An antibody approaching this site on a bacterial HigA family antidote protein faces a mixed surface of helices and loops, where oily side chains lie among charged ones. The chemical problem is to cover the former without stranding the latter away from water.

The target sequence is: MEMYDPPSPGEFINTVYLEPAGLSYIDCAQSLGLPPSTLEQILDGSQSITPELAEKLSHGLGSSPESWLRMQEVYDAWQRRISVAGNVVK

The starting antibody Fv is: VH: EVHLVESGGGLVQPGRSLRLSCAASGFTFSDYDMHWVRQAPGKGLEWVSDISSDGSSTGYADSVKGRFTVSRDNAKNSLYLQMNSLRGEDTAIYYCAKMESFPDYDDDDDGDVWGQGTTVTVSS VL: DIQMTQSPILLSASVGDRVTITCRASQSILKMANWYQQRTNGSPRLLIYAASQLESGVPSRFSGSGSGTDFTLTINSLQPDDEADYYCQQLVPFLPTTFGAGTRLEIK

The predicted pose of the binder on its target:
Amino acid sequence: MEMYDPPSPGEFINTVYLEPAGLSYIDCAQSLGLPPSTLEQILDGSQSITPELAEKLSHGLGSSPESWLRMQEVYDAWQRRISVAGNVVK
Amino acid sequence: EVHLVESGGGLVQPGRSLRLSCAASGFTFSDYDMHWVRQAPGKGLEWVSDISSDGSSTGYADSVKGRFTVSRDNAKNSLYLQMNSLRGEDTAIYYCAKMESFPDYDDDDDGDVWGQGTTVTVSS
Amino acid sequence: DIQMTQSPILLSASVGDRVTITCRASQSILKMANWYQQRTNGSPRLLIYAASQLESGVPSRFSGSGSGTDFTLTINSLQPDDEADYYCQQLVPFLPTTFGAGTRLEIK
């Protein structure tokens, strides 16, 4: 069983953490100990969550590094599915 | 073949303690976050607590924070809820559950699993 | 905490009807909403996950829709065995999960 159209980690961070709090990605990156460009790439989906990034995200935003890595894994699986099938599902 | 079985419920006086257990079988327990959910008589479902797969992160509902402690023993495939300073409003059926935010490609066993529940009655 | 406001609280319908239960989240939860069925004296049973995905073994007359804050469970061609309580749930990672207050579906 597979998840349909899951959020990227970046979409999740933006919608659940940044938007409700009115936080800029620059301020968030500073508190996470990340270059702003790295967080921007996470948010736009061009940077995958690595184990190192998962550690920093867990320390700053909560949960465990494993949970962050699983979110990335589920998203990557969806992306592979839509690229192979040739179907765009919204 | 996938099972969660709760135990340890009973009738207790306010202010006393109980420890609930949940035995897991039929899946790799250590791969999954686990949850406690309760349901007071005639009421809806209320999340109580969760614990990450390796036990490093825990969460609690405000109504139980400071009184309840969740733990797990992955070697024994077991989840626990220590309930201290029990109150009448803690009276409920307590369910142990495996709930996935992002179920993925796993086989048929990747979905939710809920136990049958164990009843806790706190009566003065 | 993210609140899930569910309506209606009580729904009465006949076999064969199409019924709709709605749920609103207090902030966007993307598609991270589930729907559960609970029959009298039963444990909760997952029907729909990720807002619209049918859990294995659930009849196709159940469907879910929505994204963001507004979510809907639809039961087409209502059957006698559908008499139950229904709950929406937000299961956003890293946040306390919450359930709607429930909808009792009665079959007349």

Residues are numbered sequentially along each chain, and antibody residues are marked heavy or light. All structures and binding effects here are computed, and only experiments could confirm them. Each step makes one mutation in the working design, the best so far, which at the outset has no reliably placed binding pose.

We begin with heavy Asp33 to Pro in CDR-H1, where there are no dependable contacts to describe. Following this mutation, the complex shows impaired predicted binding. The pose stays uncertain, leaving no structural explanation, and Asp stays.

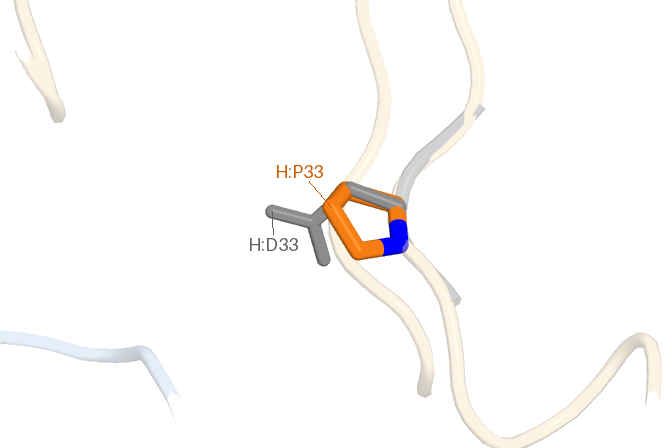
Heavy Asp33 to Pro, with the old binder laid onto the new pose and no target residue near enough to draw (in close-ups, old side chains are gray, new ones orange and target residues blue). The close-ups each come from a single predicted structure, whose polar contacts are dashed; the text follows the consensus of the predictions, so the two can differ.

Light Leu30, in CDR-L1, likewise has no established partners. What is modeled here is its mutation to Arg, and it appears to impair binding. The added charge brings no settled pose, so we keep Leu.

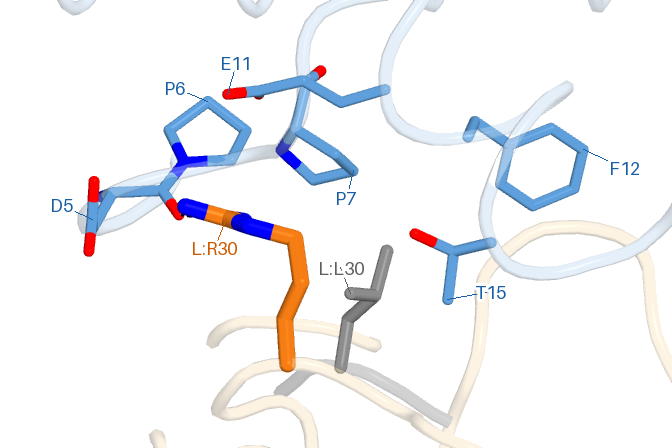
Light Leu30 to Arg, with target Asp5, Pro7, Glu11, Phe12 and Thr15.

For light Leu30 to Tyr, an aromatic at the same position, we'd expect weaker binding than the working design's. Again the placement is too uncertain to say why, and Leu remains.

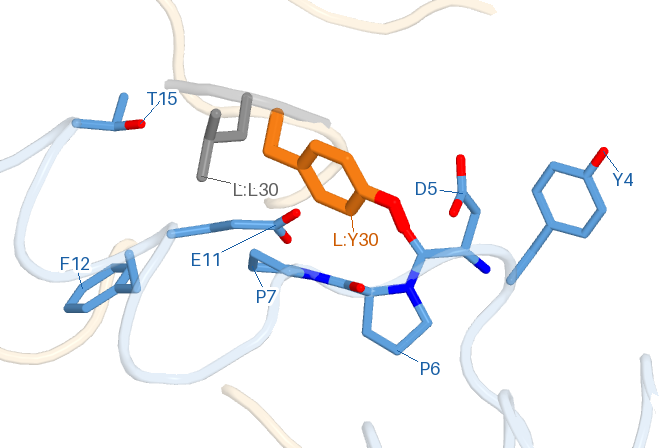
Light Leu30 to Tyr, with target Tyr4, Pro7, Glu11, Phe12 and Thr15.

Heavy Asp104 to Ser removes a charge, with no known partner, from the very acidic CDR-H3. Following this mutation, predicted binding improves greatly and a credible pose emerges. Ser only grazes target Met1, Arg70 and Val74, so the gain probably comes from shedding a poorly accommodated carboxylate. Ser104 enters the working design.

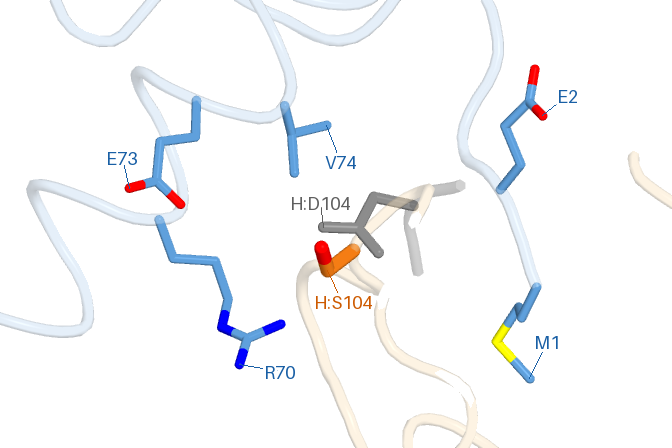
Heavy Asp104 to Ser, with target Met1, Glu2, Arg70, Glu73 and Val74.

Light Lys31, in CDR-L1, hydrogen-bonds to the backbone of target Tyr4. Modeling its mutation to Arg suggests impaired binding. Arg rests against target Asp5 without that bond, while light Leu30 loses target Phe12 and light Gln53 loses Glu2 and Met3. Geometry seems to matter as well as charge, and Lys stays.

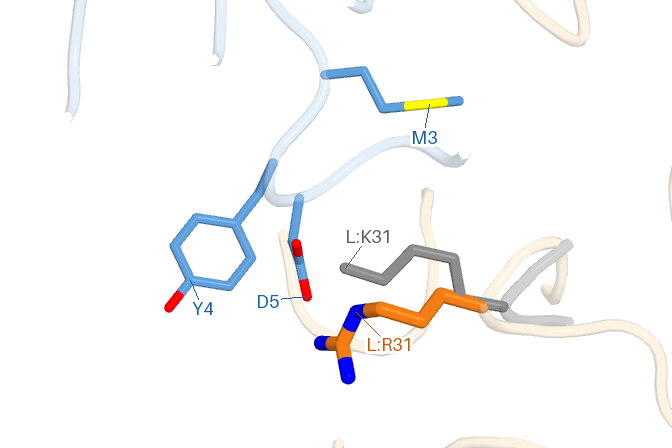
Light Lys31 to Arg, with target Met3, Tyr4 and Asp5.

Next, heavy Ser104, lightly touching target Met1, Arg70 and Val74, becomes Tyr. For this variant we'd expect far weaker binding. The pose becomes uncertain again, perhaps because the ring cannot fit where Ser sits. We keep Ser.

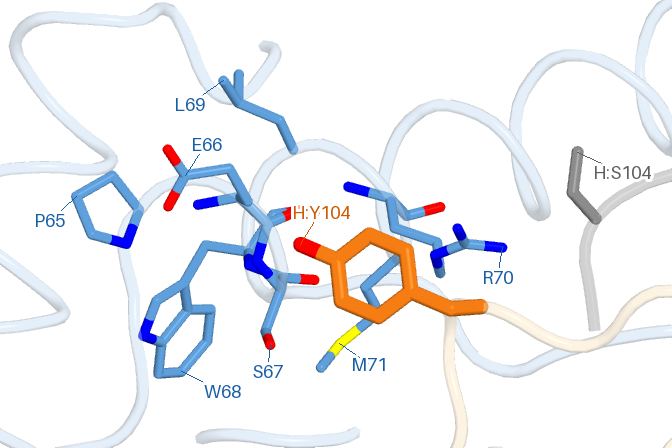
Heavy Ser104 to Tyr, laid onto the earlier design's pose, with target Glu66, Ser67, Arg70 and Met71.

Heavy Met99 to Leu changes a CDR-H3 residue with no consistent target contact. Following this mutation, the modeled complex shows much improved binding. Leu makes no lasting contact either, but heavy Asp31 and Tyr32 now reach target Arg70. There are apparent costs: heavy Asp31 nears the like-charged target Glu66, heavy Phe102 loses target Pro7, and light Phe94 loses target Phe12. The effect seems indirect, possibly through loop shape, and Leu99 is carried forward.

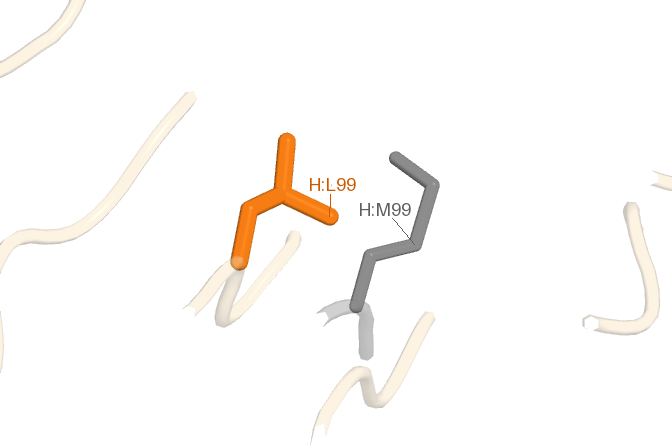
Heavy Met99 to Leu, with no target residue near enough to draw.

Heavy Ser104 now hydrogen-bonds to target Glu73. What is modeled in this step is its mutation to Phe, which appears to impair binding severely. The ring lies against target Ser67, Arg70 and Met71, but the pose shifts, and heavy Asp31 and Tyr32 let go of Arg70. With Asp, Tyr and Phe all faring worse than Ser, the position seems to suit something small and uncharged. Ser stays.

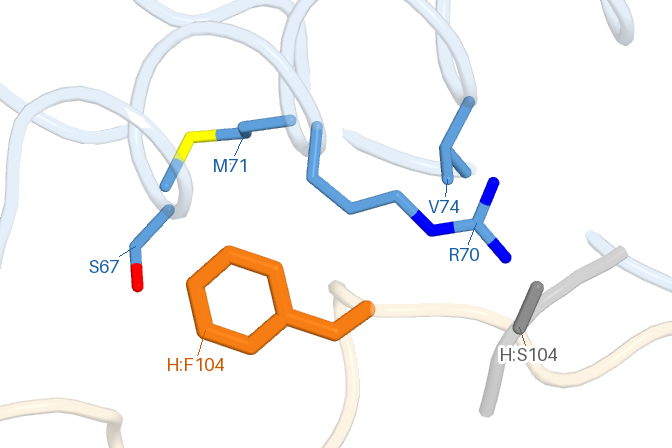
Heavy Ser104 to Phe, with the old binder laid onto the new pose, and target Ser67, Arg70, Met71 and Val74.

Light Lys31 to Arg returns in this new background, where Lys touches target Met3 and Pro7 and bonds to the Tyr4 backbone. We'd expect this variant to bind more weakly than the working design. Arg merely brushes target Tyr4 and Asp5, and light Met32 loses target Met3. Both Arg variants forfeit the backbone bond, which suggests that Lys has the better reach and shape. It is retained.

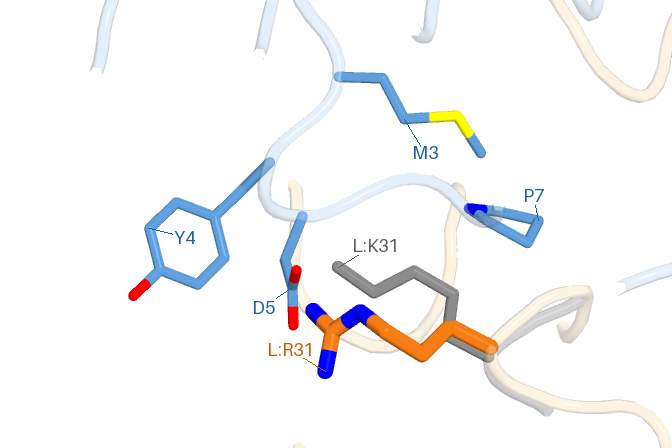
Light Lys31 to Arg, with target Met3, Tyr4, Asp5 and Pro7.

Light Val92, in CDR-L3, sits against target Phe12 and Val16 and is mutated to Glu. Following this mutation, predicted binding drops sharply, and no dependable pose remains. A carboxylate pressed against these nonpolar residues would presumably give up its water for nothing in return. Val stays.

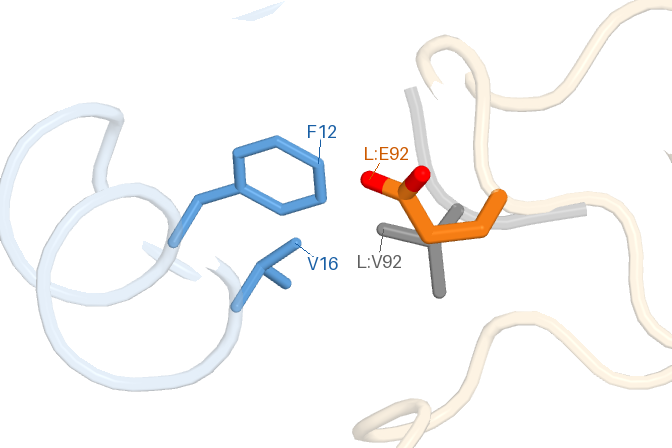
Light Val92 to Glu, with target Phe12 and Val16.

Light Gln53, in CDR-L2, hydrogen-bonds to the backbone of target Glu2 and Tyr4 and leans on Met3 and Tyr4. Its mutation to Leu appears, in the model, to impair binding greatly. Only the contact with Tyr4 survives, and heavy Phe102 loses target Met3 and Val74. Leu is similar in size but lacks the amide that likely anchors this stretch of backbone, so we keep Gln.

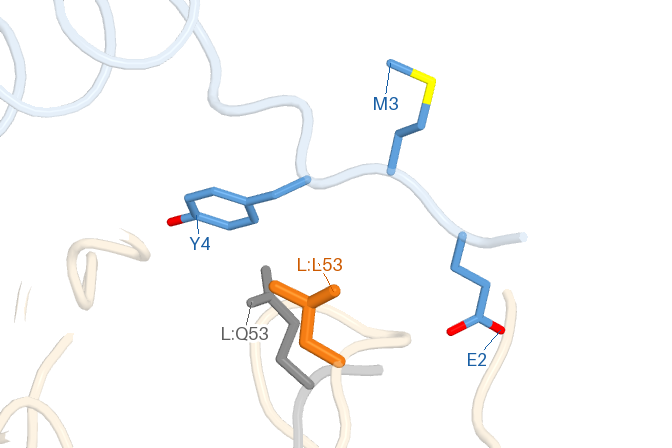
Light Gln53 to Leu, with target Glu2, Met3 and Tyr4.

Heavy Pro103, in CDR-H3, rests on target Met1. For its mutation to Val, we'd expect much weaker binding. Val only skims target Glu2 and Met3, the pose moves, and heavy Asp31 and Tyr32 leave target Arg70. Proline restricts its own backbone, so it may hold the loop in a shape that Val cannot. Pro remains.

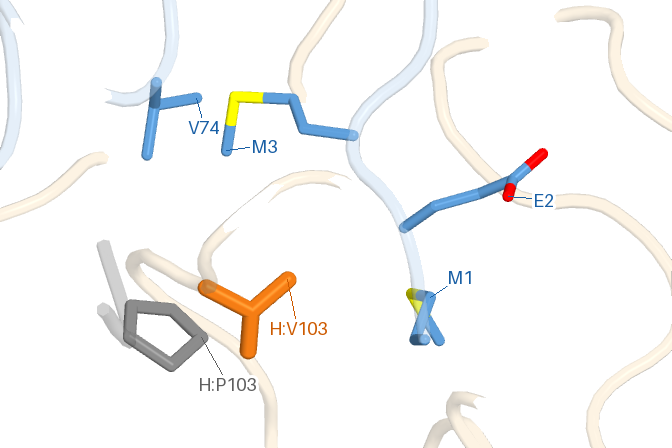
Heavy Pro103 to Val, with target Met1, Glu2, Met3 and Val74.

Light Leu95 to Asn alters a CDR-L3 residue that covers target Val16. Following this mutation, the complex shows strongly impaired predicted binding. Asn hardly reaches Val16, and heavy Asp33 and Ser53 lose their hydrogen bonds to target Ser64. A polar amide is probably a poor cover for a nonpolar side chain, and Leu stays.

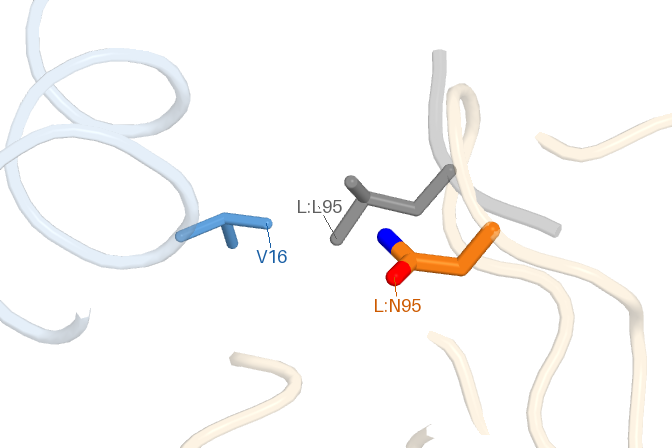
Light Leu95 to Asn, with target Val16.

Heavy Tyr105, in CDR-H3, contacts target Glu2 and Ala77. What is modeled here is Tyr105 to Arg, and it appears to weaken binding greatly. Arg forms a salt bridge with Glu2 but gives up Ala77, while light Lys31 and Gln27 lose their bonds to the target backbone. The ion pair, perhaps exposed to water, apparently cannot repay those losses. We keep Tyr.

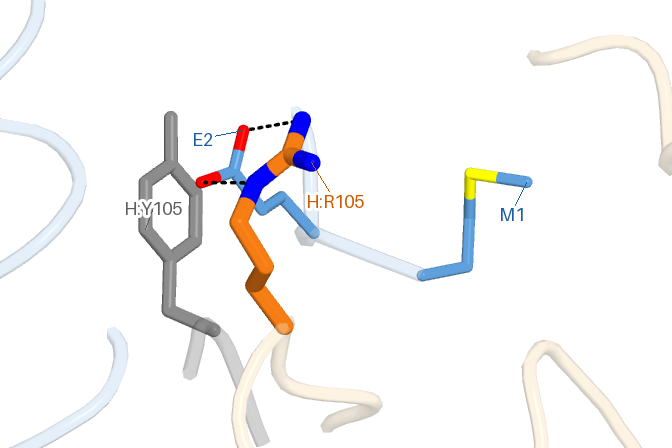
Heavy Tyr105 to Arg, with the old binder laid onto the new pose, and target Met1 and Glu2.

Light Met32, in CDR-L1, lies against target Met3 and Phe12. For its mutation to Phe, we'd expect stronger binding than the working design's. The ring keeps both partners and adds target Pro7. Heavy Pro103 also gains target Glu2 and Met3, and light Phe94 regains Phe12, although heavy Asp31 and Tyr32 leave Arg70. A broad, rigid ring probably fills this nonpolar space more fully, and Phe32 is adopted.

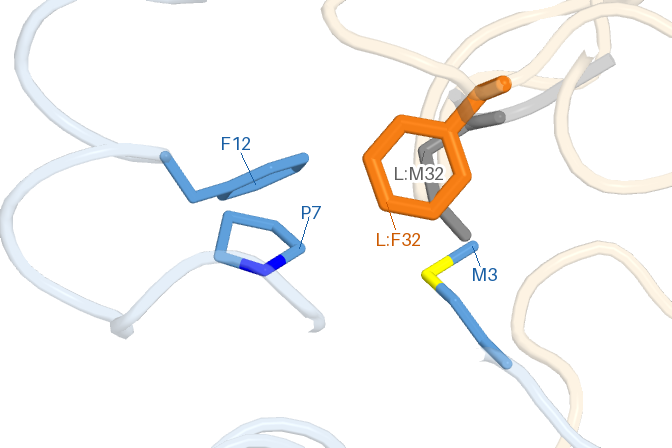
Light Met32 to Phe, with target Met3, Pro7 and Phe12.

The best design overall thus carries heavy Met99 to Leu, heavy Asp104 to Ser and light Met32 to Phe. Its interface is confidently modeled, and it is predicted to bind far better than the start.

Its sequence is: VH: EVHLVESGGGLVQPGRSLRLSCAASGFTFSDYDMHWVRQAPGKGLEWVSDISSDGSSTGYADSVKGRFTVSRDNAKNSLYLQMNSLRGEDTAIYYCAKLESFPSYDDDDDGDVWGQGTTVTVSS VL: DIQMTQSPILLSASVGDRVTITCRASQSILKFANWYQQRTNGSPRLLIYAASQLESGVPSRFSGSGSGTDFTLTINSLQPDDEADYYCQQLVPFLPTTFGAGTRLEIK

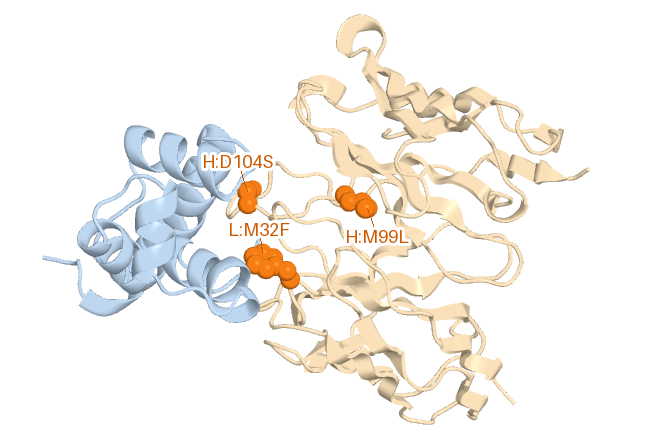
The final complex, with the target pale blue, the binder pale orange and the mutated side chains as orange spheres.

For this target, the predictions favor nonpolar cover over Met3, Pro7, Phe12 and Val16, supplied by light Leu30, Phe32, Val92, Pro93, Phe94 and Leu95. Light Phe94 and heavy Phe102 extend that cover to target Met71. The target's N-terminal backbone calls for well-placed hydrogen-bonding groups: light Lys31 at Tyr4, light Tyr49 at Glu2, and light Gln53 at both. Heavy Glu100 pairs with target Arg70, although that contact and those of light Tyr49, Pro93, Phe94 and heavy Phe102 are not tested by mutation.

In CDR-H3, the predictions favor Leu at heavy 99, rigid Pro at 103, small neutral Ser at 104, and Tyr at 105 against target Ala77. They argue against charged or polar groups facing target Phe12 and Val16, an acid or a large ring at heavy 104, and trading backbone hydrogen bonds or nonpolar contact for a new salt bridge.